# Nanobody mutations at the surface of a Streptomyces 4'-phosphopantetheinyl transferase

The target was 4'-phosphopantetheinyl transferase from Streptomyces.

Target sequence: MKSAAAANEFITCRAAVRRILSEFLQVPTGSITIGRNPCPKCHSRQHGPPAIHRPATDRWISISHTTGLGLLAVSPFPVGVDVEAVRQVRTDELADTTTTPAERHALLAQPPGTARSTAFLRCWTRKEAVLKATGVGIGSDLNQLETRFWAPGPAHITTNATGTPTTWRVDTLPLPHPWIAALALPHHTPHAVTLQHH

Starting nanobody, numbered sequentially like the target: QVQLQESGGGLVQAGGSLRLSCAGSGRTSSLSEMAWFRQAPGKEREFVSSINYILRSIVYRDSVKGRFTIARDNAANAVYLQMNSLKPEDTAVYYCAARERAFDFAYWGQGTQVTVSS

A model of the two together, with the target as the first chain:
């Protein structure tokens, strides 16, 4: 049975993206062109999501970088991926504009310091992954996207950034410390994700 | 839509310092994060440092932490990389990159060469 593939491997630069795609698509690296698709909302190519322009493909991609790790997701469906390295963040200054009431409650249940910053980054990466999956650079207020970062299993988030409601399934990827990452796919997709190292 | 221009590269002896600049022009108000990457000959491009404008936080690769400092100049729409205690392994082309919310880094400068001699 064919399952949807999402996060495929980590990378540290754009040359690695072409090499990984070369292996995945079974074409020479020199034949791969990565560009930008038009923004789904305003149709501008100047800020649309990354895409494989050559060769022709039914695959969507999403890319995210942090220190020591890059992620490339490849999927037959629209996809978003986000990764952060654990670090101190000013959660008290950010929570009002970035978290729902339920998220803020869960965040404040964590001890101040590293635990709270880690919880916030779980929340943040889920929101960013969903926004990347929409392909639109502007959109919903972050404090209206309920990620359920504290609960086991995925969250379902409905966005309306393109004028058509879309529900995304978002979940935290199992990466070793110090990385926190999330993956978003349309909610109807099969529950199959393969992680590969490169 | 957004253009990035690096400057400040050059040849320096090990232990020396350089300050790289990245000037942004165009629709820079939409940017959410700026970063420095570098690429040595025959190696893959690698992340060096970033500054996230929404999280108001900075990330460094471990090998440069304590030696490099990224800073933003709000008035000039510019980002700087102060590189101290340079080592031969820091030799690379340094690229400035920028992203908007909901997208990965899509705007890239041409790169500036940094060469650290022993």
């Amino acid at each position: 049975m064919k399952s949807a593939a999402a996060a495929n491997e980590f990378i540290t630069c754009r040359a690695a993206v072409r090499r990984i795609l070369s292996e995945f698509l079974q074409v020479p690296t020199g034949s791969i062109t990565i560009g930008r698709n038009p923004c789904p909302k305003c149709h501008s190519r100047q800020h649309g999501p990354p895409a494989i322009h050559r060769p022709a493909t039914d695959r969507w991609i999403s890319i995210s970088h942090t220190t020591g790790l890059g992620l490339l997701a490849v999927s037959p469906f629209p996809v978003g991926v986000d990764v952060e390295a654990v670090r101190q963040v000013r959660t008290d200054e950010l929570a009002d504009t970035t978290t729902t009431p339920a998220e803020r409650h869960a965040l404040l249940a964590q001890p101040p310091g590293t635990a709270r910053s880690t919880a916030f980054l779980r929340c943040w990466t889920r929101k960013e992954a969903v926004l990347k999956a929409t392909g639109v650079g502007i959109g919903s207020d972050l404090n209206q996207l309920e990620t359920r970062f504290w609960a086991p299993g995925p969250a379902h988030i409905t966005t309306n950034a393109t004028g058509t409601p879309t529900t995304w399934r978002v979940d935290t990827l199992p990466l070793p410390h110090p990385w926190i990452a999330a993956l978003a796919l349309p909610h109807h997709t099969p529950h199959a994700v393969t992680l590969q190292h490169h | 839509q957004v253009q990035l221009q690096e400057s400040g590269g050059g040849l320096v002896q090990a232990g020396g310092s350089l300050r790289l600049s990245c000037a942004g022009s165009g629709r820079t108000s939409s940017l959410s994060e700026m970063a420095w990457f570098r690429q040595a000959p025959g190696k893959e491009r690698e992340f060096v440092s970033s500054i996230n404008y929404i999280l108001r936080s900075i990330v460094y690769r471990d090998s440069v932490k304590g030696r490099f400092t990224i800073a933003r100049d709000n008035a000039a729409n510019a980002v700087y990389l102060q590189m101290n205690s340079l080592k031969p392994e820091d030799t690379a082309v340094y690229y400035c990159a920028a992203r908007e919310r909901a997208f990965d880094f899509a705007y890239w400068g041409q790169g500036t060469q940094v060469t650290v001699s022993s």

All structures and binding effects described here were computed, not measured, and however plausible, they remain predictions.

## CDR3 and CDR2 near the target's Trp124 and Arg87

The first mutant, Arg101Tyr, replaced a CDR3 arginine that formed a salt bridge with the target's Glu128 and lay against its Leu142. In predicted binding, it was inferior to the starting design, which remained the working design. The tyrosine touched the target's Trp124, Glu128, Leu131 and Leu142, but the salt bridge was gone. A rigid ring with a polar tip perhaps fitted this largely hydrophobic patch too poorly to repay that loss.

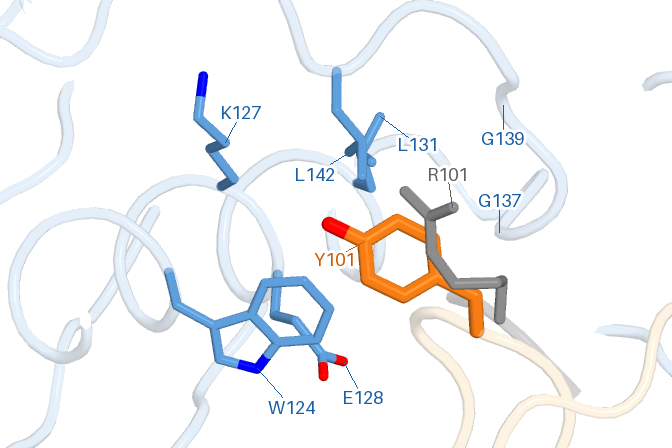
Arg101Tyr near Trp124, Glu128, Leu131 and Leu142, with the old side chain in gray, the new one in orange and target residues in blue. Here and below, any dashes link polar atoms that lie close in one sampled model; some don't hold up in repeat predictions, and the text doesn't count them.

Leu55Trp enlarged a CDR2 leucine that rested against the target's Phe120 and Trp124. For this mutant, predicted binding deteriorated sharply, and the leucine stayed. No reliable bound arrangement emerged, so the cause could only be inferred: the indole may have been too large for the space beside those aromatic rings.

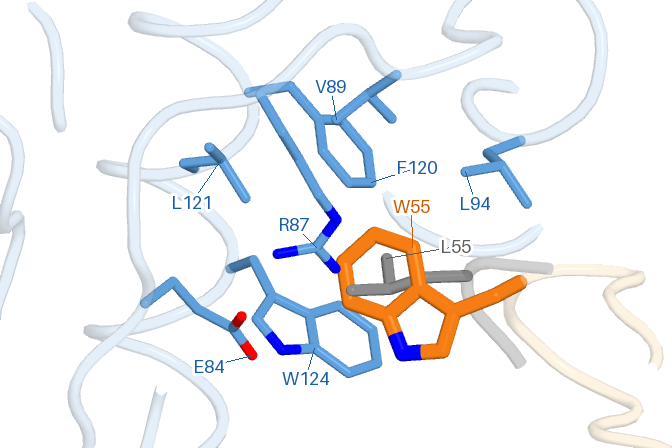
Leu55Trp with the target's Leu94, Phe120, Leu121 and Trp124.

Ser57Asp put a negative charge on a CDR2 position where serine touched and hydrogen-bonded to the target's Arg87. The models suggested that this mutant might well bind far less avidly, and it was set aside. Aspartate did form a salt bridge with Arg87. However, the binder's Phe47 and Val59 lost touch with the target's Thr67, and its Asp104 lost a hydrogen bond to the target's His65. Accommodating the new ion pair may have shifted the binder at the expense of other contacts.

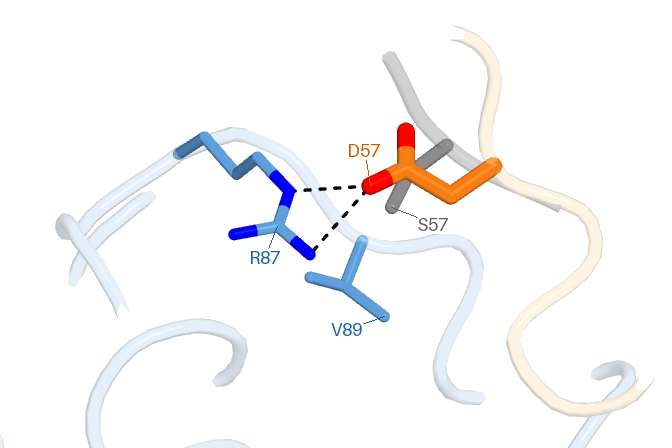
Ser57Asp with the target's Arg87 and Val89.

Arg101Leu returned to the CDR3 arginine that paired with the target's Glu128 and touched its Leu142. In the models, this mutant appeared to bind more tightly, and it became the working design. Leucine nestled among the target's Trp124, Glu128, Leu131, Ile138 and Leu142, while the binder's Ala102 gained a backbone hydrogen bond to Glu128. The salt bridge was evidently dispensable. A compact aliphatic side chain probably suited this patch better than either arginine or tyrosine.

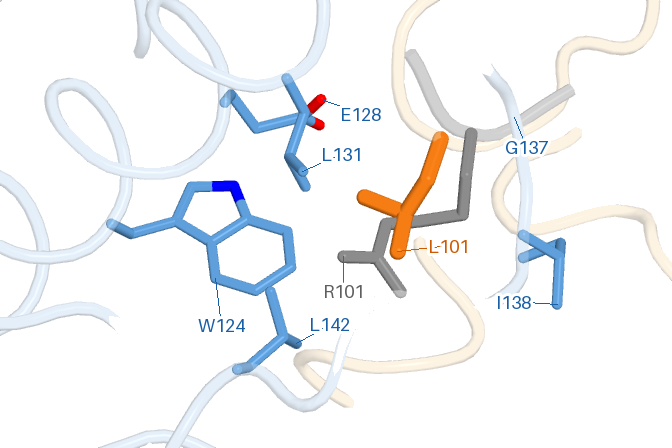
Arg101Leu with the target's Trp124, Glu128, Leu131, Ile138 and Leu142.

## CDR2 between the target's Thr67 and Trp124

Ser57Thr added a methyl group to the serine that hydrogen-bonded to the target's Arg87. This essentially left predicted binding as it was, so serine was retained. Threonine kept the hydrogen bond and also reached the target's Val89, although the binder's Asp104 lost its bond to the target's His65. A small, neutral side chain with a hydroxyl seemed sufficient here.

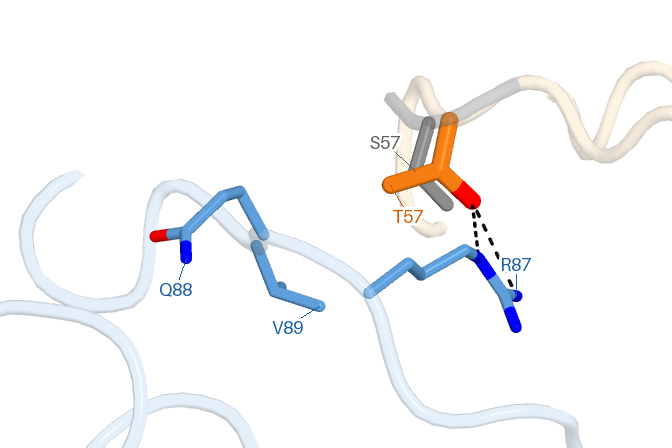
Ser57Thr with the target's Arg87, Gln88 and Val89.

Leu55Asp introduced a carboxylate where leucine met the target's Phe120 and Trp124. As a binder, this mutant was predicted to be far inferior to the working design, and it was dropped. The modelling could not place it on the target with confidence. Burying a charge against aromatic rings is usually costly, and together with the tryptophan result, this suggested a site sensitive to both polarity and size.

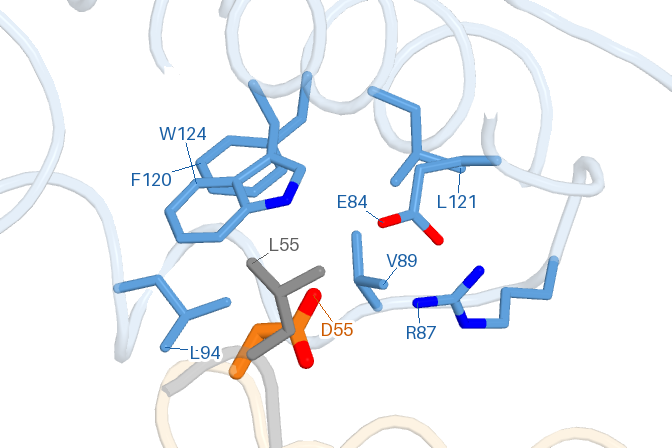
Leu55Asp laid onto the earlier design's pose, with the target's Leu94, Phe120 and Trp124.

Ser57Arg placed a long, positive side chain at the position hydrogen-bonded to the target's Arg87. Computed binding deteriorated greatly, and the mutation was not kept. No dependable complex was obtained. Crowding and repulsion from Arg87 were plausible causes, though the aspartate mutant had shown that the opposite charge was no remedy.

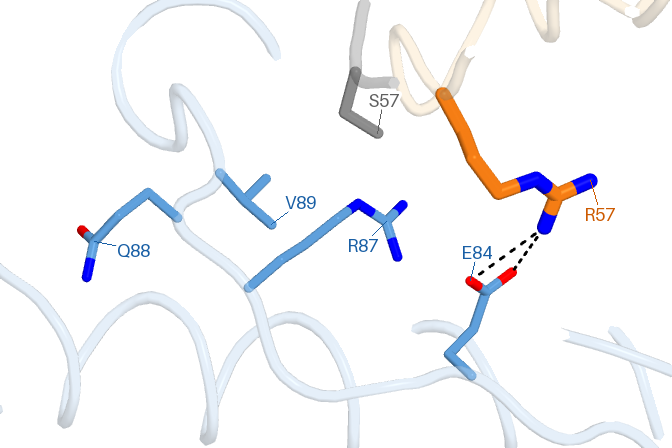
Ser57Arg with the target's Glu84, Arg87, Gln88 and Val89.

Val59Glu changed a CDR2 valine that lay against the target's Thr67 and Arg87. This mutant was expected to bind much less avidly and went no further. Glutamate hydrogen-bonded to the target's Thr66 and the backbone of Thr67, and still touched Arg87, but it came close to the target's negatively charged Glu84. The binder also lost the Phe47 contact with Thr67 and the Asp104 bond to His65. Repulsion and these losses probably outweighed the new hydrogen bonds.

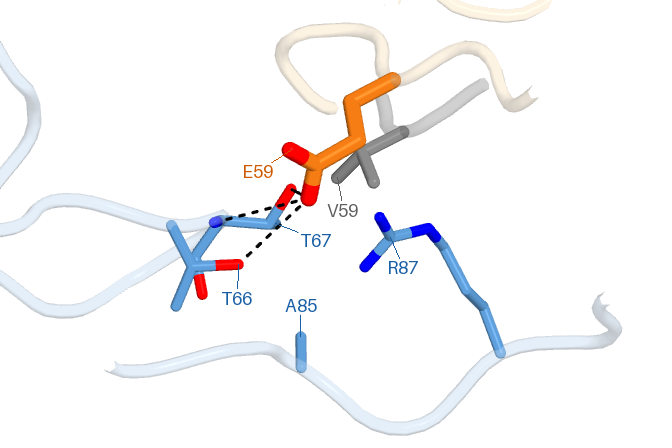
Val59Glu with the target's Thr66, Thr67, Ala85 and Arg87.

Val59Leu lengthened the same valine, beside the target's Thr67 and Arg87, without adding charge. The modelled binder appeared to hold the target more tightly, and the mutation joined Arg101Leu in the working design. Leucine kept both contacts and extended to the target's Ala85. The binder's Tyr60 also regained a backbone hydrogen bond to Thr67 seen in the starting design. The extra carbon likely filled the space better without bringing a charge near Glu84.

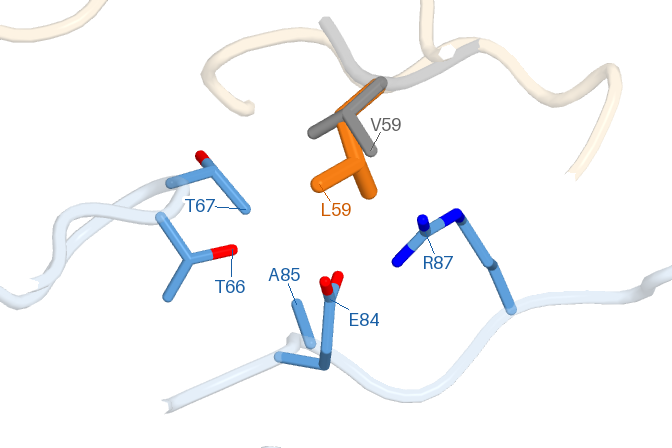
Val59Leu with the target's Thr67, Glu84, Ala85 and Arg87.

Ile58Val shortened a CDR2 residue that only grazed the target's Arg87. The mutation made essentially no difference to predicted binding, and isoleucine stayed. Valine's contact was just as marginal, suggesting that this side chain contributed little directly.

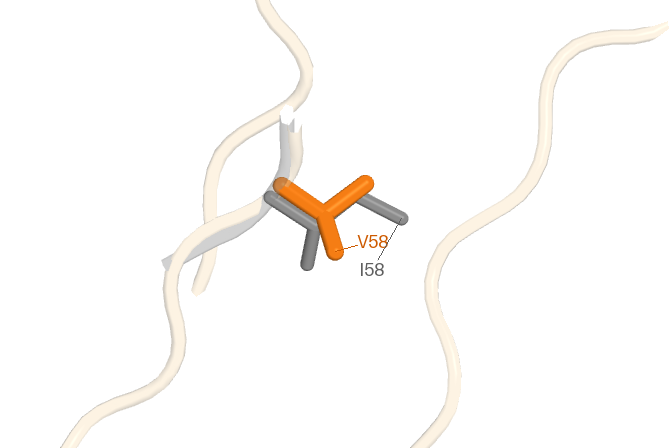
Ile58Val, with no target residue close enough to be drawn.

Arg56Tyr removed the CDR2 arginine that formed a salt bridge with the target's Glu93. In computed binding, the mutant fell below the working design and was discarded. Tyrosine leaned on the target's Leu94 instead, a hydrophobic contact that apparently could not replace the charge pair.

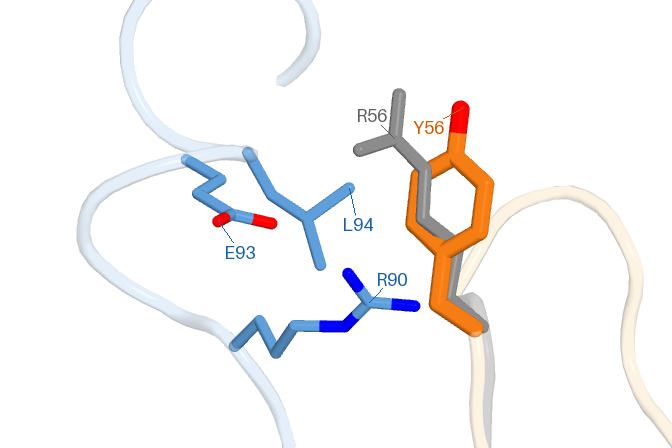
Arg56Tyr with the target's Arg90, Glu93 and Leu94.

## CDR3 and CDR1 around the target's Ile138 and Ile63

Ala102Trp enlarged a CDR3 alanine that touched the target's Leu131 and hydrogen-bonded through its backbone to Glu128. Predicted binding deteriorated steeply, so alanine was kept. Tryptophan contacted the target's Glu128, Leu131, Gly137, Ile138 and Leu142 and hydrogen-bonded to the Gly137 backbone. But the backbone bond to Glu128 disappeared, the binder's Leu101 lost contact with Glu128 and Leu131, and its Tyr60 lost the bond to Thr67. The bulky ring probably displaced a neighbor that already fitted well.

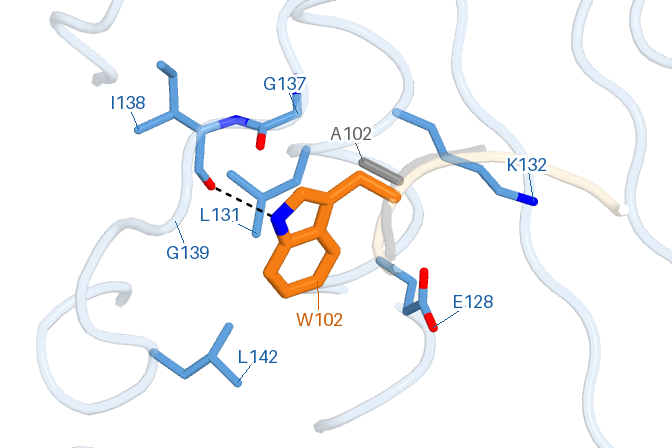
Ala102Trp with the target's Glu128, Leu131, Gly137, Ile138 and Leu142.

Ser30Asn altered a CDR1 serine that just brushed the target's Ile138. The models suggested that this mutant would bind about as before, and it was not adopted. Asparagine made fuller contact with Ile138, but a polar amide presumably had little to gain from a hydrocarbon side chain.

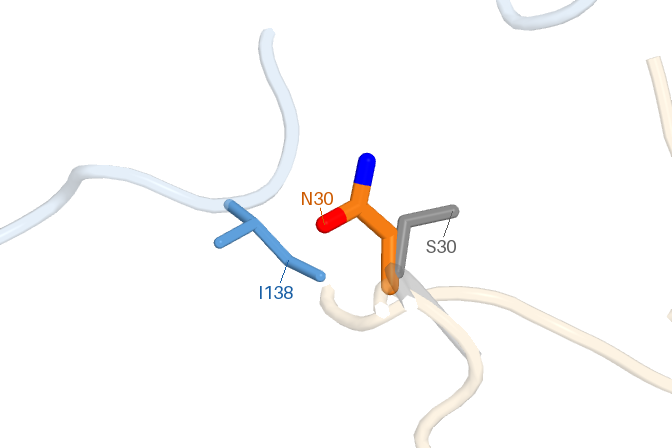
Ser30Asn with the target's Ile138.

Asp104His replaced a CDR3 aspartate that touched the target's Ile63 and hydrogen-bonded to its His65. The modelled mutant appeared to bind more tightly and became the working design, retaining Val59Leu and Arg101Leu. Histidine gave up the hydrogen bond and settled against the target's Arg36, Pro50 and Ile63. The binder's Glu100 recovered its salt bridge with Arg36, its Ala106 met Arg36 again, and its Ala102 reached the target's Gly137, although Leu101 lost touch with Leu131. The ring may have filled this site better and helped seat the surrounding loop.

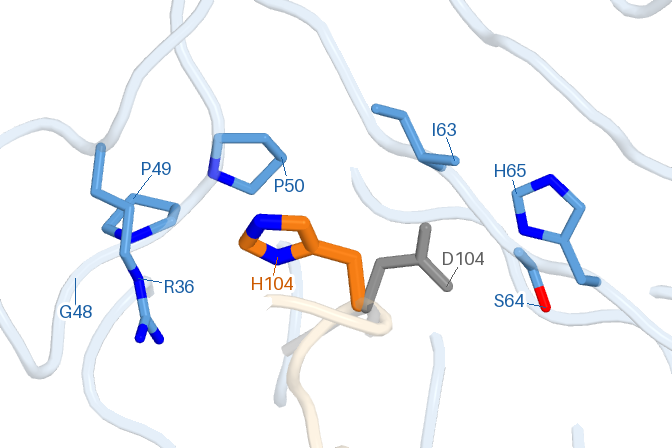
Asp104His with the target's Arg36, Pro50, Ile63 and His65.

## Polar contacts at the target's Arg87, Glu93 and Arg36

Ser57Arg was tried again in this updated design, where serine still hydrogen-bonded to the target's Arg87. It reduced predicted binding drastically and was rejected. Once more no trustworthy complex emerged, so the changes at binder positions 59 and 104 had apparently not eased the suspected crowding or repulsion.

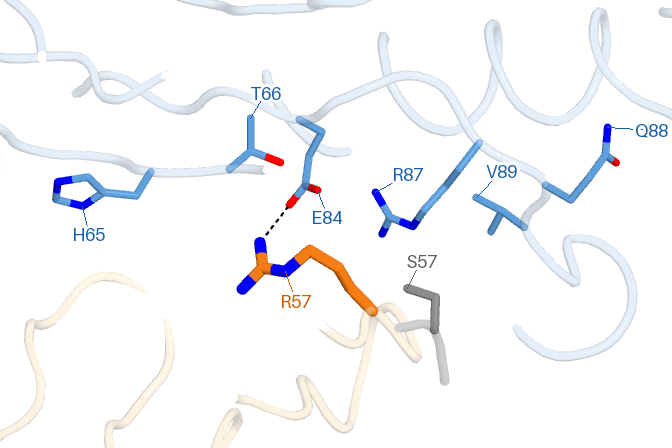
Ser57Arg in the updated design, with the target's Glu84, Arg87 and Val89.

Arg56His put a shorter, mostly neutral side chain in place of the arginine paired with the target's Glu93. Its expected binding was far inferior to that of the working design, so arginine stayed. Histidine found no consistent partner. Elsewhere, the binder's Phe47 gained contact with the target's His65, and its His104 hydrogen-bonded to the target's Ser62. Meanwhile the binder's Phe47 and Leu59 left Thr67, and its Gln1 left the target's Gln46. As with tyrosine, the missing salt bridge probably mattered, and histidine lacked even the compensating Leu94 contact.

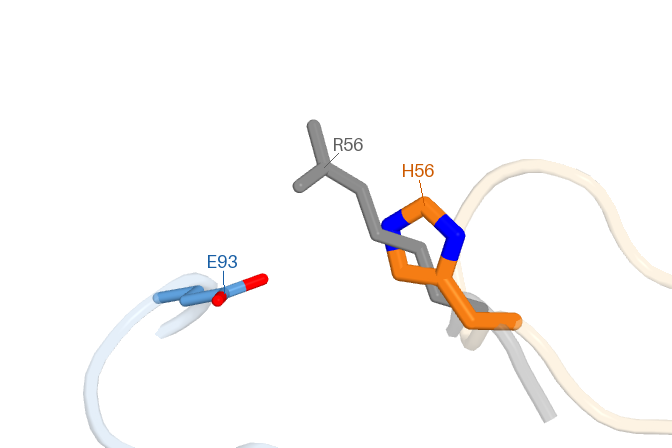
Arg56His with the target's Glu93.

Tyr107Val removed a CDR3 tyrosine that hydrogen-bonded to the target's Arg36 and the backbone of Gln46. Predicted binding persisted about unchanged, and tyrosine was retained. Valine made no lasting contact, and the binder's Glu100 lost its salt bridge with Arg36. The contacts did not explain why these losses cost so little.

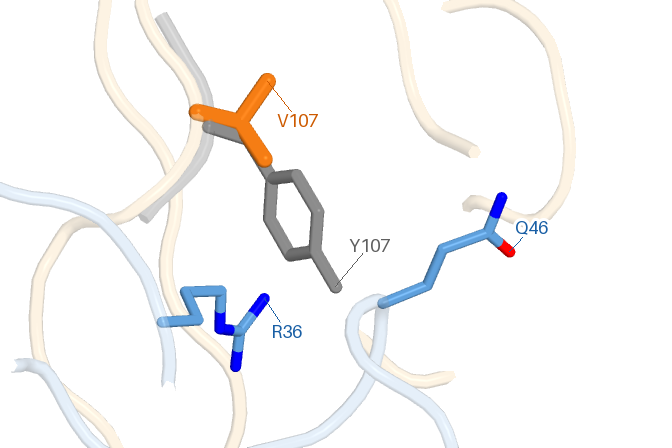
Tyr107Val with the target's Arg36 and Gln46.

## The whole interface

The best design carried Val59Leu, Arg101Leu and Asp104His. It was predicted to bind far better than the starting nanobody, with a confidently modelled interface.

Final sequence: QVQLQESGGGLVQAGGSLRLSCAGSGRTSSLSEMAWFRQAPGKEREFVSSINYILRSILYRDSVKGRFTIARDNAANAVYLQMNSLKPEDTAVYYCAARELAFHFAYWGQGTQVTVSS

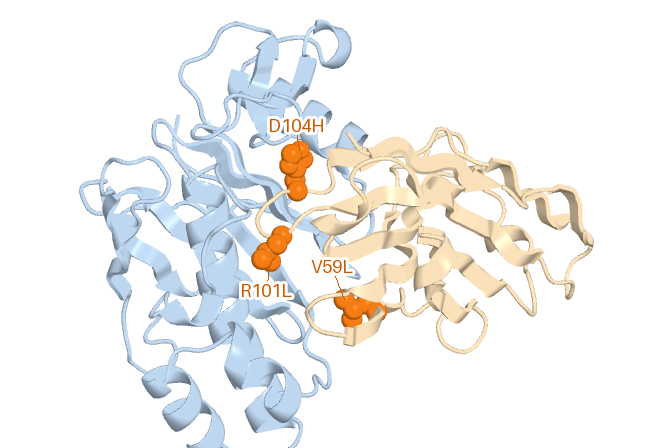
The final complex, with the target in pale blue, the binder in pale orange and the side chains that differ from the start as orange spheres.

The predictions favored an interface carried by CDR2 and CDR3, with moderately sized side chains in its hydrophobic sites. Leucine suited binder position 55 against the target's Phe120 and Trp124, position 59 against Thr67, Ala85 and Arg87, and position 101 against Trp124 and Leu142. Histidine was preferred to aspartate at position 104, beside the target's Arg36, Pro50 and Ile63. The models also favored arginine at 56 for the target's Glu93, serine or threonine at 57 for its Arg87, and the small alanine at 102.

Other binder contacts appeared in both the starting and final models but were never tested by mutation. They included Phe103 against the target's loops around Gly48 and Val136, Arg99 paired with its Glu128, and the framework's Phe37, Glu44 and Phe47. Binder positions 30, 58 and 107 tolerated the substitutions tried without a predicted gain.

The predictions argued against tryptophan at 55 or 102, tyrosine at 101, negative charge at 55 or 59, either charge at 57, and giving up the salt bridge at 56. They favored new contacts that left the surrounding fit largely intact, particularly the binder's hold on the target's Thr67, which loosened in several of the mutants expected to bind worst.